Nanobody variants against ribose-phosphate pyrophosphokinase

A loop tryptophan marks this site on ribose-phosphate pyrophosphokinase from Alphaproteobacteria, beside a helix that mixes hydrophobic, polar and charged side chains. Every structure and binding outcome here is computed, and none comes from an assay.

Target: MFDPIEVRELLIGAARAGNALTYSQMLRLLGYRFTRPKMRALCKVLDSIDQDGRVAGEPDLAVLVVRQSDGLPGQGWFVARSHLAETMKGTWPLDWEGADAKAYVKLHQEQAFEYWRER

Starting nanobody: QVQLQESGGGLVQPGGSLRLSCAASGFTFSHHFMSWVRQAPEKGLEWVSTILGSGRSTYYKDSVKGRFTVSRDNAKNTLYLQMNSLKPEDAAQYYCAREQPAGGSGPGKGLLLRGQGTQVTVSS

Predicted structure:
Amino acid sequence: MFDPIEVRELLIGAARAGNALTYSQMLRLLGYRFTRPKMRALCKVLDSIDQDGRVAGEPDLAVLVVRQSDGLPGQGWFVARSHLAETMKGTWPLDWEGADAKAYVKLHQEQAFEYWRER
Amino acid sequence: QVQLQESGGGLVQPGGSLRLSCAASGFTFSHHFMSWVRQAPEKGLEWVSTILGSGRSTYYKDSVKGRFTVSRDNAKNTLYLQMNSLKPEDAAQYYCAREQPAGGSGPGKGLLLRGQGTQVTVSS
Repeated sequence: MFDPIEVRELLIGAARAGNALTYSQMLRLLGYRFTRPKMRALCKVLDSIDQDGRVAGEPDLAVLVVRQSDGLPGQGWFVARSHLAETMKGTWPLDWEGADAKAYVKLHQEQAFEYWRER
Repeated sequence: QVQLQESGGGLVQPGGSLRLSCAASGFTFSHHFMSWVRQAPEKGLEWVSTILGSGRSTYYKDSVKGRFTVSRDNAKNTLYLQMNSLKPEDAAQYYCAREQPAGGSGPGKGLLLRGQGTQVTVSS
């Protein structure tokens, strides 16, 4: 179980710096090697942080944690938005193939960067 | 509670212009990127444009680039869409929208929060 306060502080620090972090980088900063069970546990904490942030009127932060291989969040981030994909067929940013997925992720990341840059 | 109300639609000839407005309330407007989406009869919802919370960064569907300009006035909680050189294929119900994801993981019922829309008709 990860400390949500520590995880949130790391993410806010990344947002202020205008950077994303990989899952491995996050886990290393939290004192762990990457394993899939640890990554799944981290994702649950990321979900709770975003739920609390929405209550406070803050942009999502989980989008700042990405896979090293492609710079995109894990599958769970996209699955949470699957209803939007079904509703908005054939429209950017809901084409999940490569460049459009990256553009959609970047949109969410940039909102977090501009929010935290001066806070 | 979140409320979005679009206005400014109407009937124009091809090549004409319209300016749409969207009044927002019930949330901190400047903290959210906002989008324009549209729906033609018997078609799905189509993304048109997005603007980040500060108003500095804008994004457009390719078919409207150079013709449409999205902007916002955060002091007035208002989103705008300036539409120039309108074409028959632009005719649609236009909505301003804000995303409300269901959560960060797991299958969800993310919502596209939108108003009742404003109709744009392009006669030919």

Numbering is sequential along each chain, with no antibody scheme. Target residues are labelled as such, and all others are the nanobody's. Each variant is made from and compared with the current lead, initially the starting nanobody.

Q: True or false: E99I with P101T strengthens predicted binding.

A: False; modelled binding gets much weaker. In CDR3, E99 hydrogen-bonds to target Y104 and H108, while P101 rests against target R54. Isoleucine cannot make those bonds, but the variant has no reliable pose, and either change could be responsible.

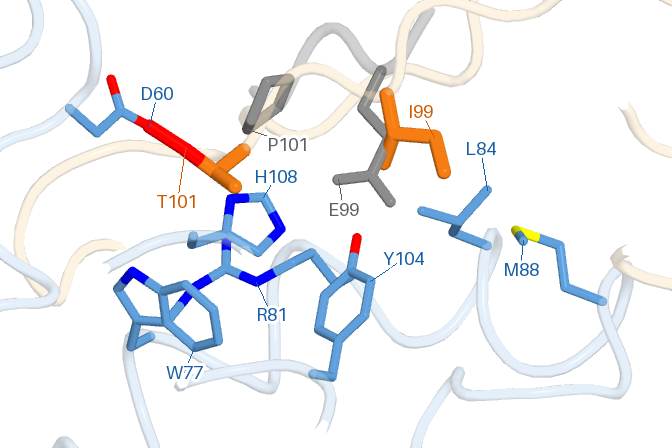
E99I and P101T near target R81, Y104 and H108, with old side chains gray, new ones orange and target residues blue. These views use one predicted model apiece and draw its polar contacts as dashes; a bond that most other predictions lack is treated as absent in the text.

Q: Would the L52R, S54Y variant bind more weakly than the current lead, or more strongly?

A: Far more weakly, the prediction says. In CDR2, L52 lies against target L107, E110 and E114, and S54 hydrogen-bonds to that same E114. Two larger side chains may crowd the helix, though no dependable structure emerges to show it.

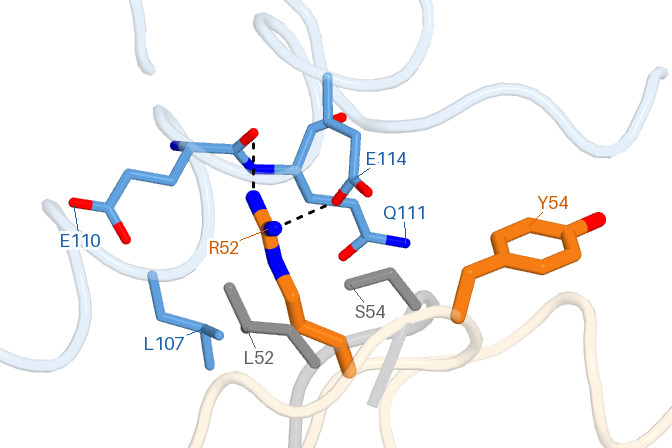
L52R and S54Y beside target L107, E110, Q111 and E114.

Q: Is L52D with P101Q likely to harm binding?

A: Yes, it is predicted to be very harmful. Aspartate would put a negative charge near target E110 and E114, and glutamine replaces the proline touching target R54. Repulsion is plausible, but the variant cannot be placed with confidence.

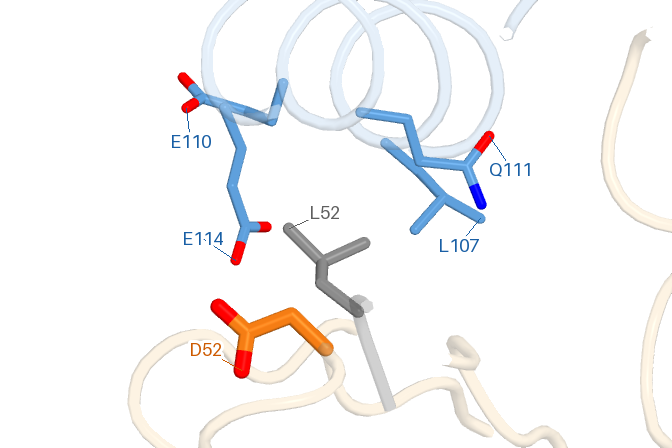
L52D with target L107, E110, Q111 and E114.

Q: Categorise L52F with G110L: affinity-enhancing, affinity-reducing or affinity-neutral.

A: Strongly affinity-reducing, as modelled. Phenylalanine keeps position 52 hydrophobic but enlarges it, and leucine replaces a CDR3 glycine that grazes target A80, H83 and L84. Either could fit poorly, and the pose is too uncertain to say which.

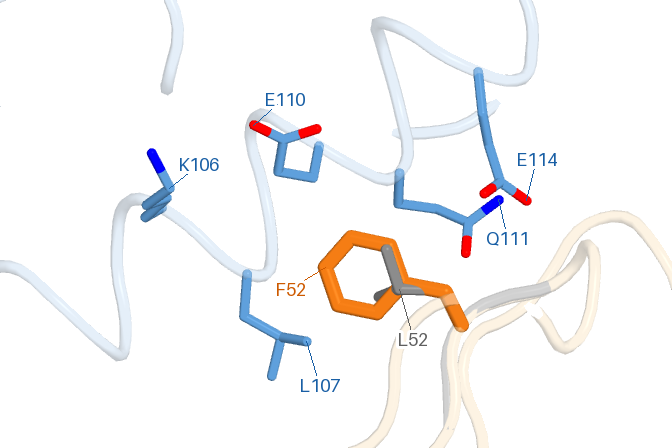
L52F, laid onto the earlier design's pose, near target L107, E110 and E114.

Q: Say whether F33L with G106L raises binding.

A: It does in the prediction, and this variant becomes the current lead. In CDR1, L33 touches target L107, H108 and Q111 as phenylalanine did, though without the backbone hydrogen bond. L106 in CDR3 finds no steady partner. In CDR2, R56 gains a salt bridge to target E114 and S57 a hydrogen bond to target E110. The smaller residue at 33 may let CDR2 settle differently, but neither change is tested alone.

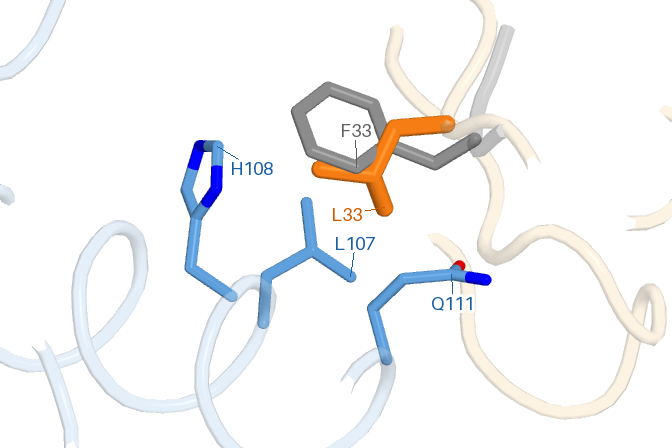
F33L against target L107, H108 and Q111.

Q: Does the S54R, P101Q variant bind less well than the current lead?

A: Yes, less well in the model. The new arginine forms a salt bridge with target E118 but approaches the positive target R119, and Q101 hydrogen-bonds to target R81. The nanobody shifts, parting V37 from target M88 and R56 from target E114. These costs may outweigh the new bonds.

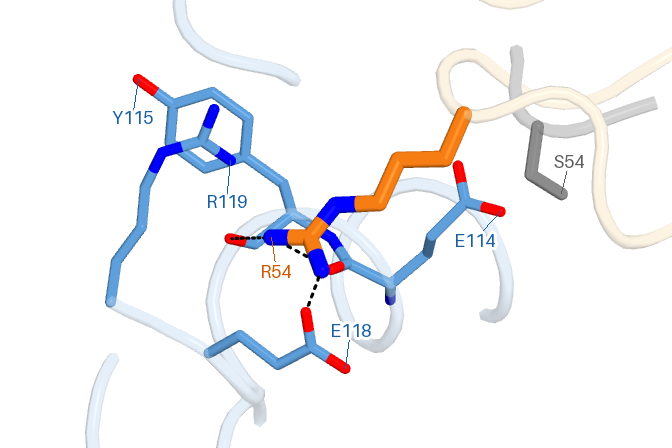
S54R among target E114, Y115, E118 and R119.

Q: True or false: H31F with G103R strengthens binding.

A: False; predicted binding gets weaker. In CDR1, phenylalanine keeps histidine's contact with target Y115 but cannot make its hydrogen bond to target R119. R103 in CDR3 only brushes target V55, apparently offering little in return.

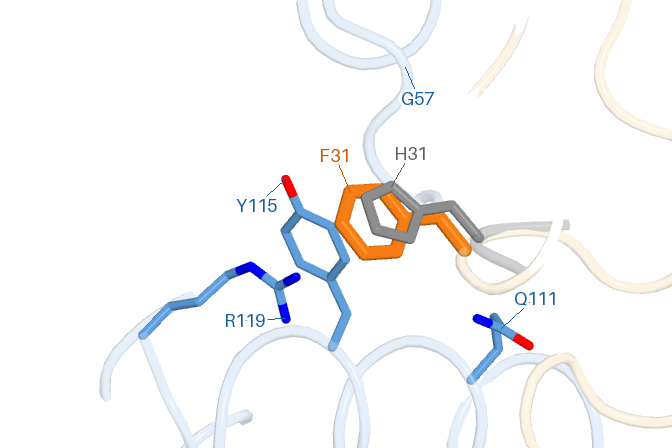
H31F near target Q111, Y115 and R119.

Q: Would the A102Q, G110V variant bind more weakly or more strongly?

A: More strongly, by prediction, and both changes carry forward. Where glycine made only glancing contact, V110 leans on target R81 and forms a backbone-to-backbone hydrogen bond with target A80. Neighbouring K109 gains a bond to the backbone of target V79. Q102 has no lasting contact, so the benefit plausibly lies in anchoring the later stretch of CDR3.

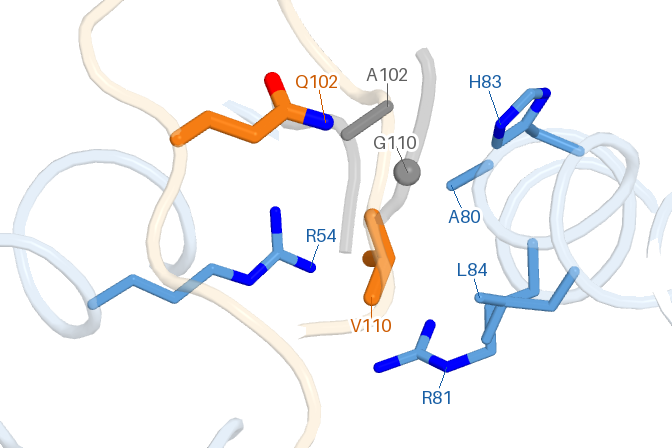
G110V and A102Q with target R54, A80, R81 and H83.

Q: Is T58S with L111E likely to be harmful?

A: No, it is predicted to help, and the variant becomes the current lead. Position 58 in CDR2 has no steady contact either way, and E111 in CDR3 only skims target H83, where leucine rested. Elsewhere, E46 meets target T91, T50 meets target Y104 and V110 meets target R54. The changed residues' own contacts do not explain the gain.

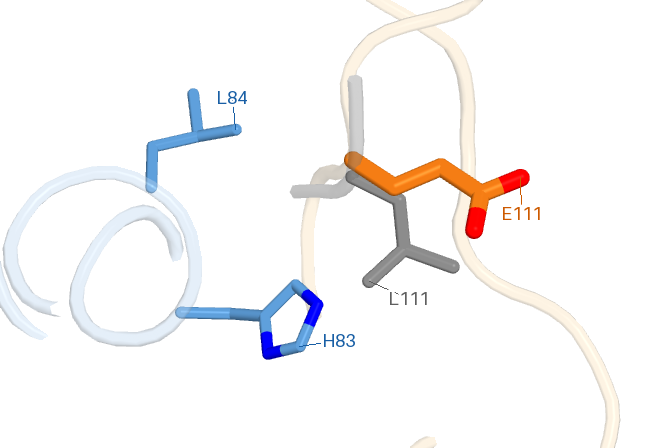
L111E beside target H83 and L84.

Q: Categorise L33H with S54N: does it enhance affinity, reduce it or leave it alone?

A: It sharply reduces predicted affinity, leaving no trustworthy pose. Histidine brings polarity to leucine's seat against target L107, and asparagine may disturb the bond serine makes with target E114. Their effects cannot be separated.

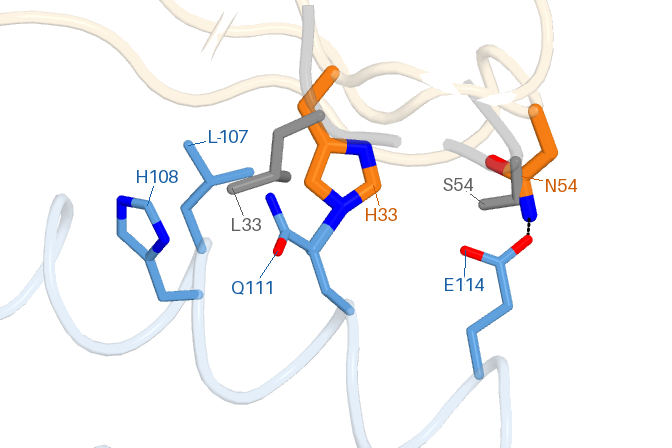
L33H and S54N with target L107, H108, Q111 and E114.

Q: Say whether G53R with S57K raises binding.

A: It doesn't; it greatly lowers modelled binding. In CDR2, R53 keeps glycine's backbone bond to target Q111 and reaches the backbone of target G57, while K57 forms a salt bridge with target E110. However, the nanobody moves, and H31 loses its hold on target Q111, Y115 and R119. The long arginine may displace CDR1.

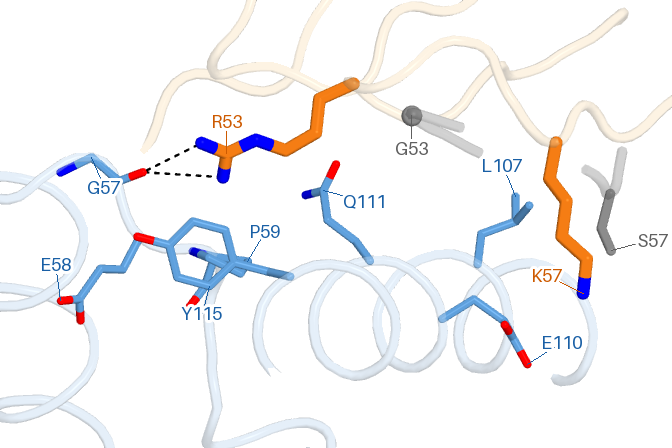
G53R and S57K near target G57, E110, Q111 and Y115.

Q: Does the T50I, E99M variant bind less well than the current lead?

A: Yes, far less well as computed. Both new side chains touch target W92, but methionine gives up glutamate's salt bridge to target R81 and hydrogen bond to target Y104. K109 also lets go of target V79 and A80. Added hydrophobic contact seems a poor substitute for these polar links.

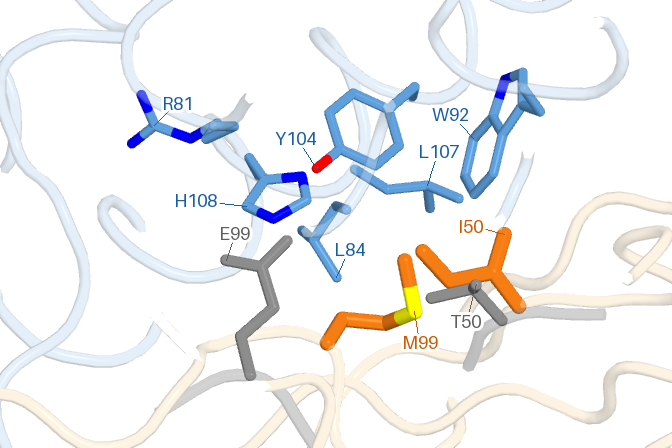
T50I and E99M among target R81, W92, Y104 and L107.

Q: True or false: Q102G with L112Y strengthens binding.

A: False; binding is expected to weaken. In CDR3, tyrosine keeps leucine's contact with target M88 and adds target L84, while glycine drops a faint touch on target H83. W47 loses its backbone bond to target T91, and T50 leaves target Y104. The larger ring or a more flexible loop may unsettle the fit.

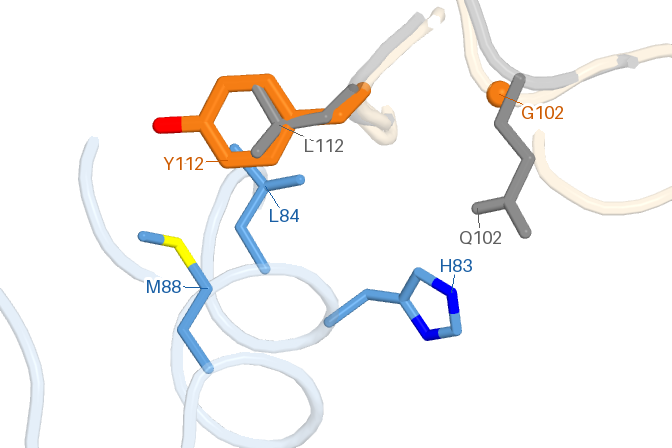
L112Y and Q102G with target H83, L84 and M88.

Q: Would the L52Q, Y59R variant bind more weakly or more strongly?

A: Much more weakly, according to the model. Q52 hydrogen-bonds to the backbone of target E110 but loses leucine's contact with target L107. Also in CDR2, R59 trades tyrosine's hydrogen bond to target D100 for a salt bridge. Every replacement of L52 so far accompanies a large predicted loss, suggesting that leucine's shape matters, though each comes with a second change.

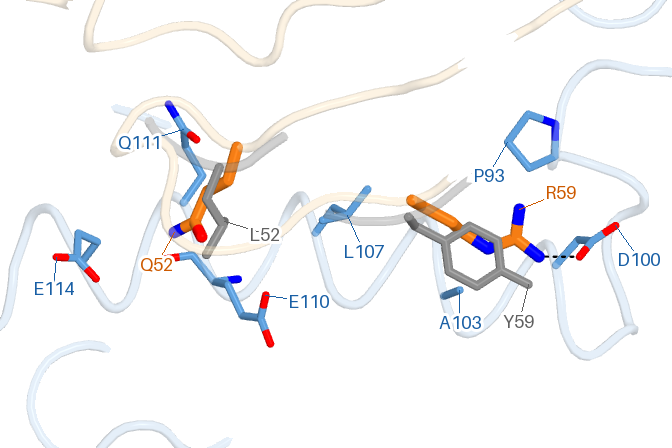
L52Q and Y59R near target D100, A103, L107 and E110.

Q: Is S58T with Q102A likely to harm binding?

A: No, it is predicted to be about neutral, and the current lead stays. Both positions return to their starting residues, and neither holds the target steadily. This suggests that G110V and L111E matter more in their respective pairs. The W47 bond and T50 contact lost with Q102G and L112Y vanish here too, so their loss alone is unlikely to explain that decline.

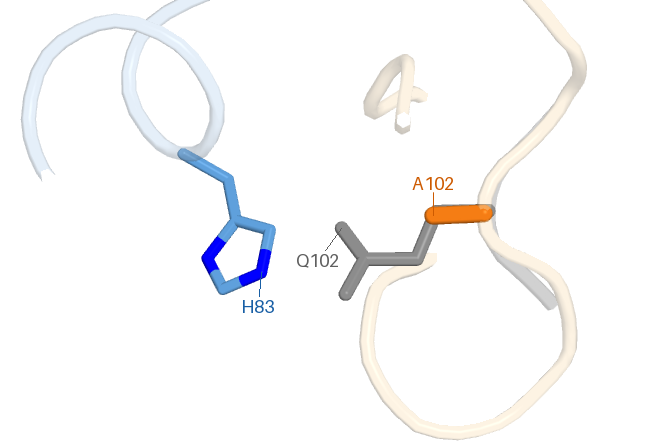
Q102A beside target H83.

Q: Categorise H32D with S54Y: affinity-enhancing, affinity-reducing or affinity-neutral.

A: Affinity-reducing, by a wide predicted margin. D32 in CDR1 makes only slight contact, as histidine did. Y54 lies against target E114 and hydrogen-bonds to target R119, but serine's side-chain bond is gone and L33 loses target L107. All variants that enlarge position 54 fare worse, which hints at a preference for a small residue without isolating it.

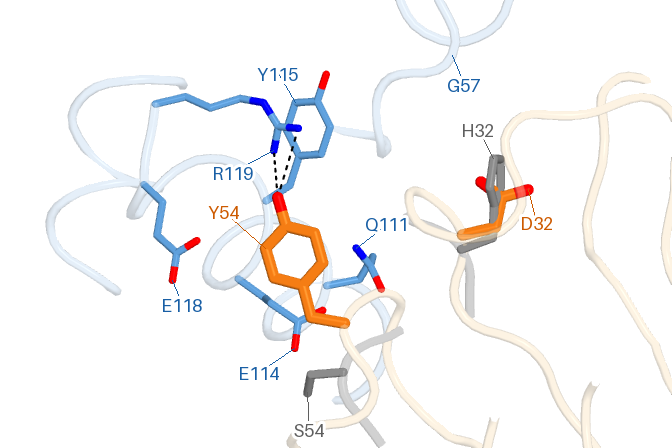
S54Y and H32D with target Q111, E114, E118 and R119.

The best design carries F33L, T58S, A102Q, G106L, G110V and L111E. It is predicted to bind far better than the start, with a confidently modelled interface.

Final nanobody: QVQLQESGGGLVQPGGSLRLSCAASGFTFSHHLMSWVRQAPEKGLEWVSTILGSGRSSYYKDSVKGRFTVSRDNAKNTLYLQMNSLKPEDAAQYYCAREQPQGGSLPGKVELLRGQGTQVTVSS

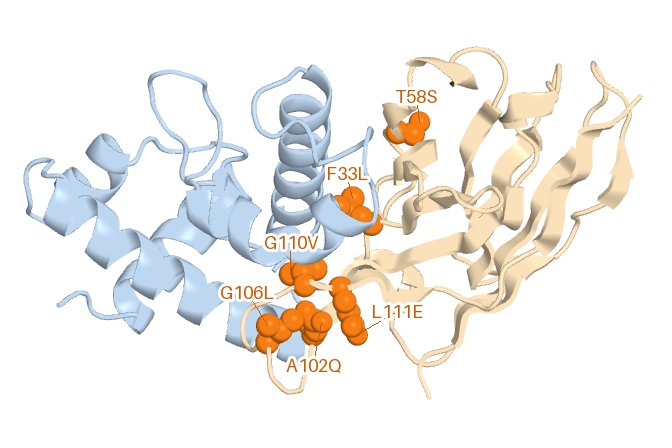
The final complex, with the target pale blue, the nanobody pale orange and side chains that differ from the start as orange spheres.

Along the helix bearing target L107 and Q111, the predictions favor leucines at nanobody positions 33 and 52, glycine at 53 and a small hydrogen-bonding residue at 54. They also favor histidine at 31 for target Y115 and R119, and glutamate at 99 for target R81 and Y104. A compact valine at 110 suits the patch around target A80 and R81. On the target's loop, the nanobody's V37, L45 and L112 supply hydrophobic contact with target M88, while W47 meets target W92.

Since the changes come in pairs, these preferences are inferences. The predictions disfavor extra bulk at 52 to 54, polar replacements for the leucines at 33 and 52, and a hydrophobic residue at 99. They also disfavor gaining a salt bridge at the cost of shifting the nanobody off its existing contacts.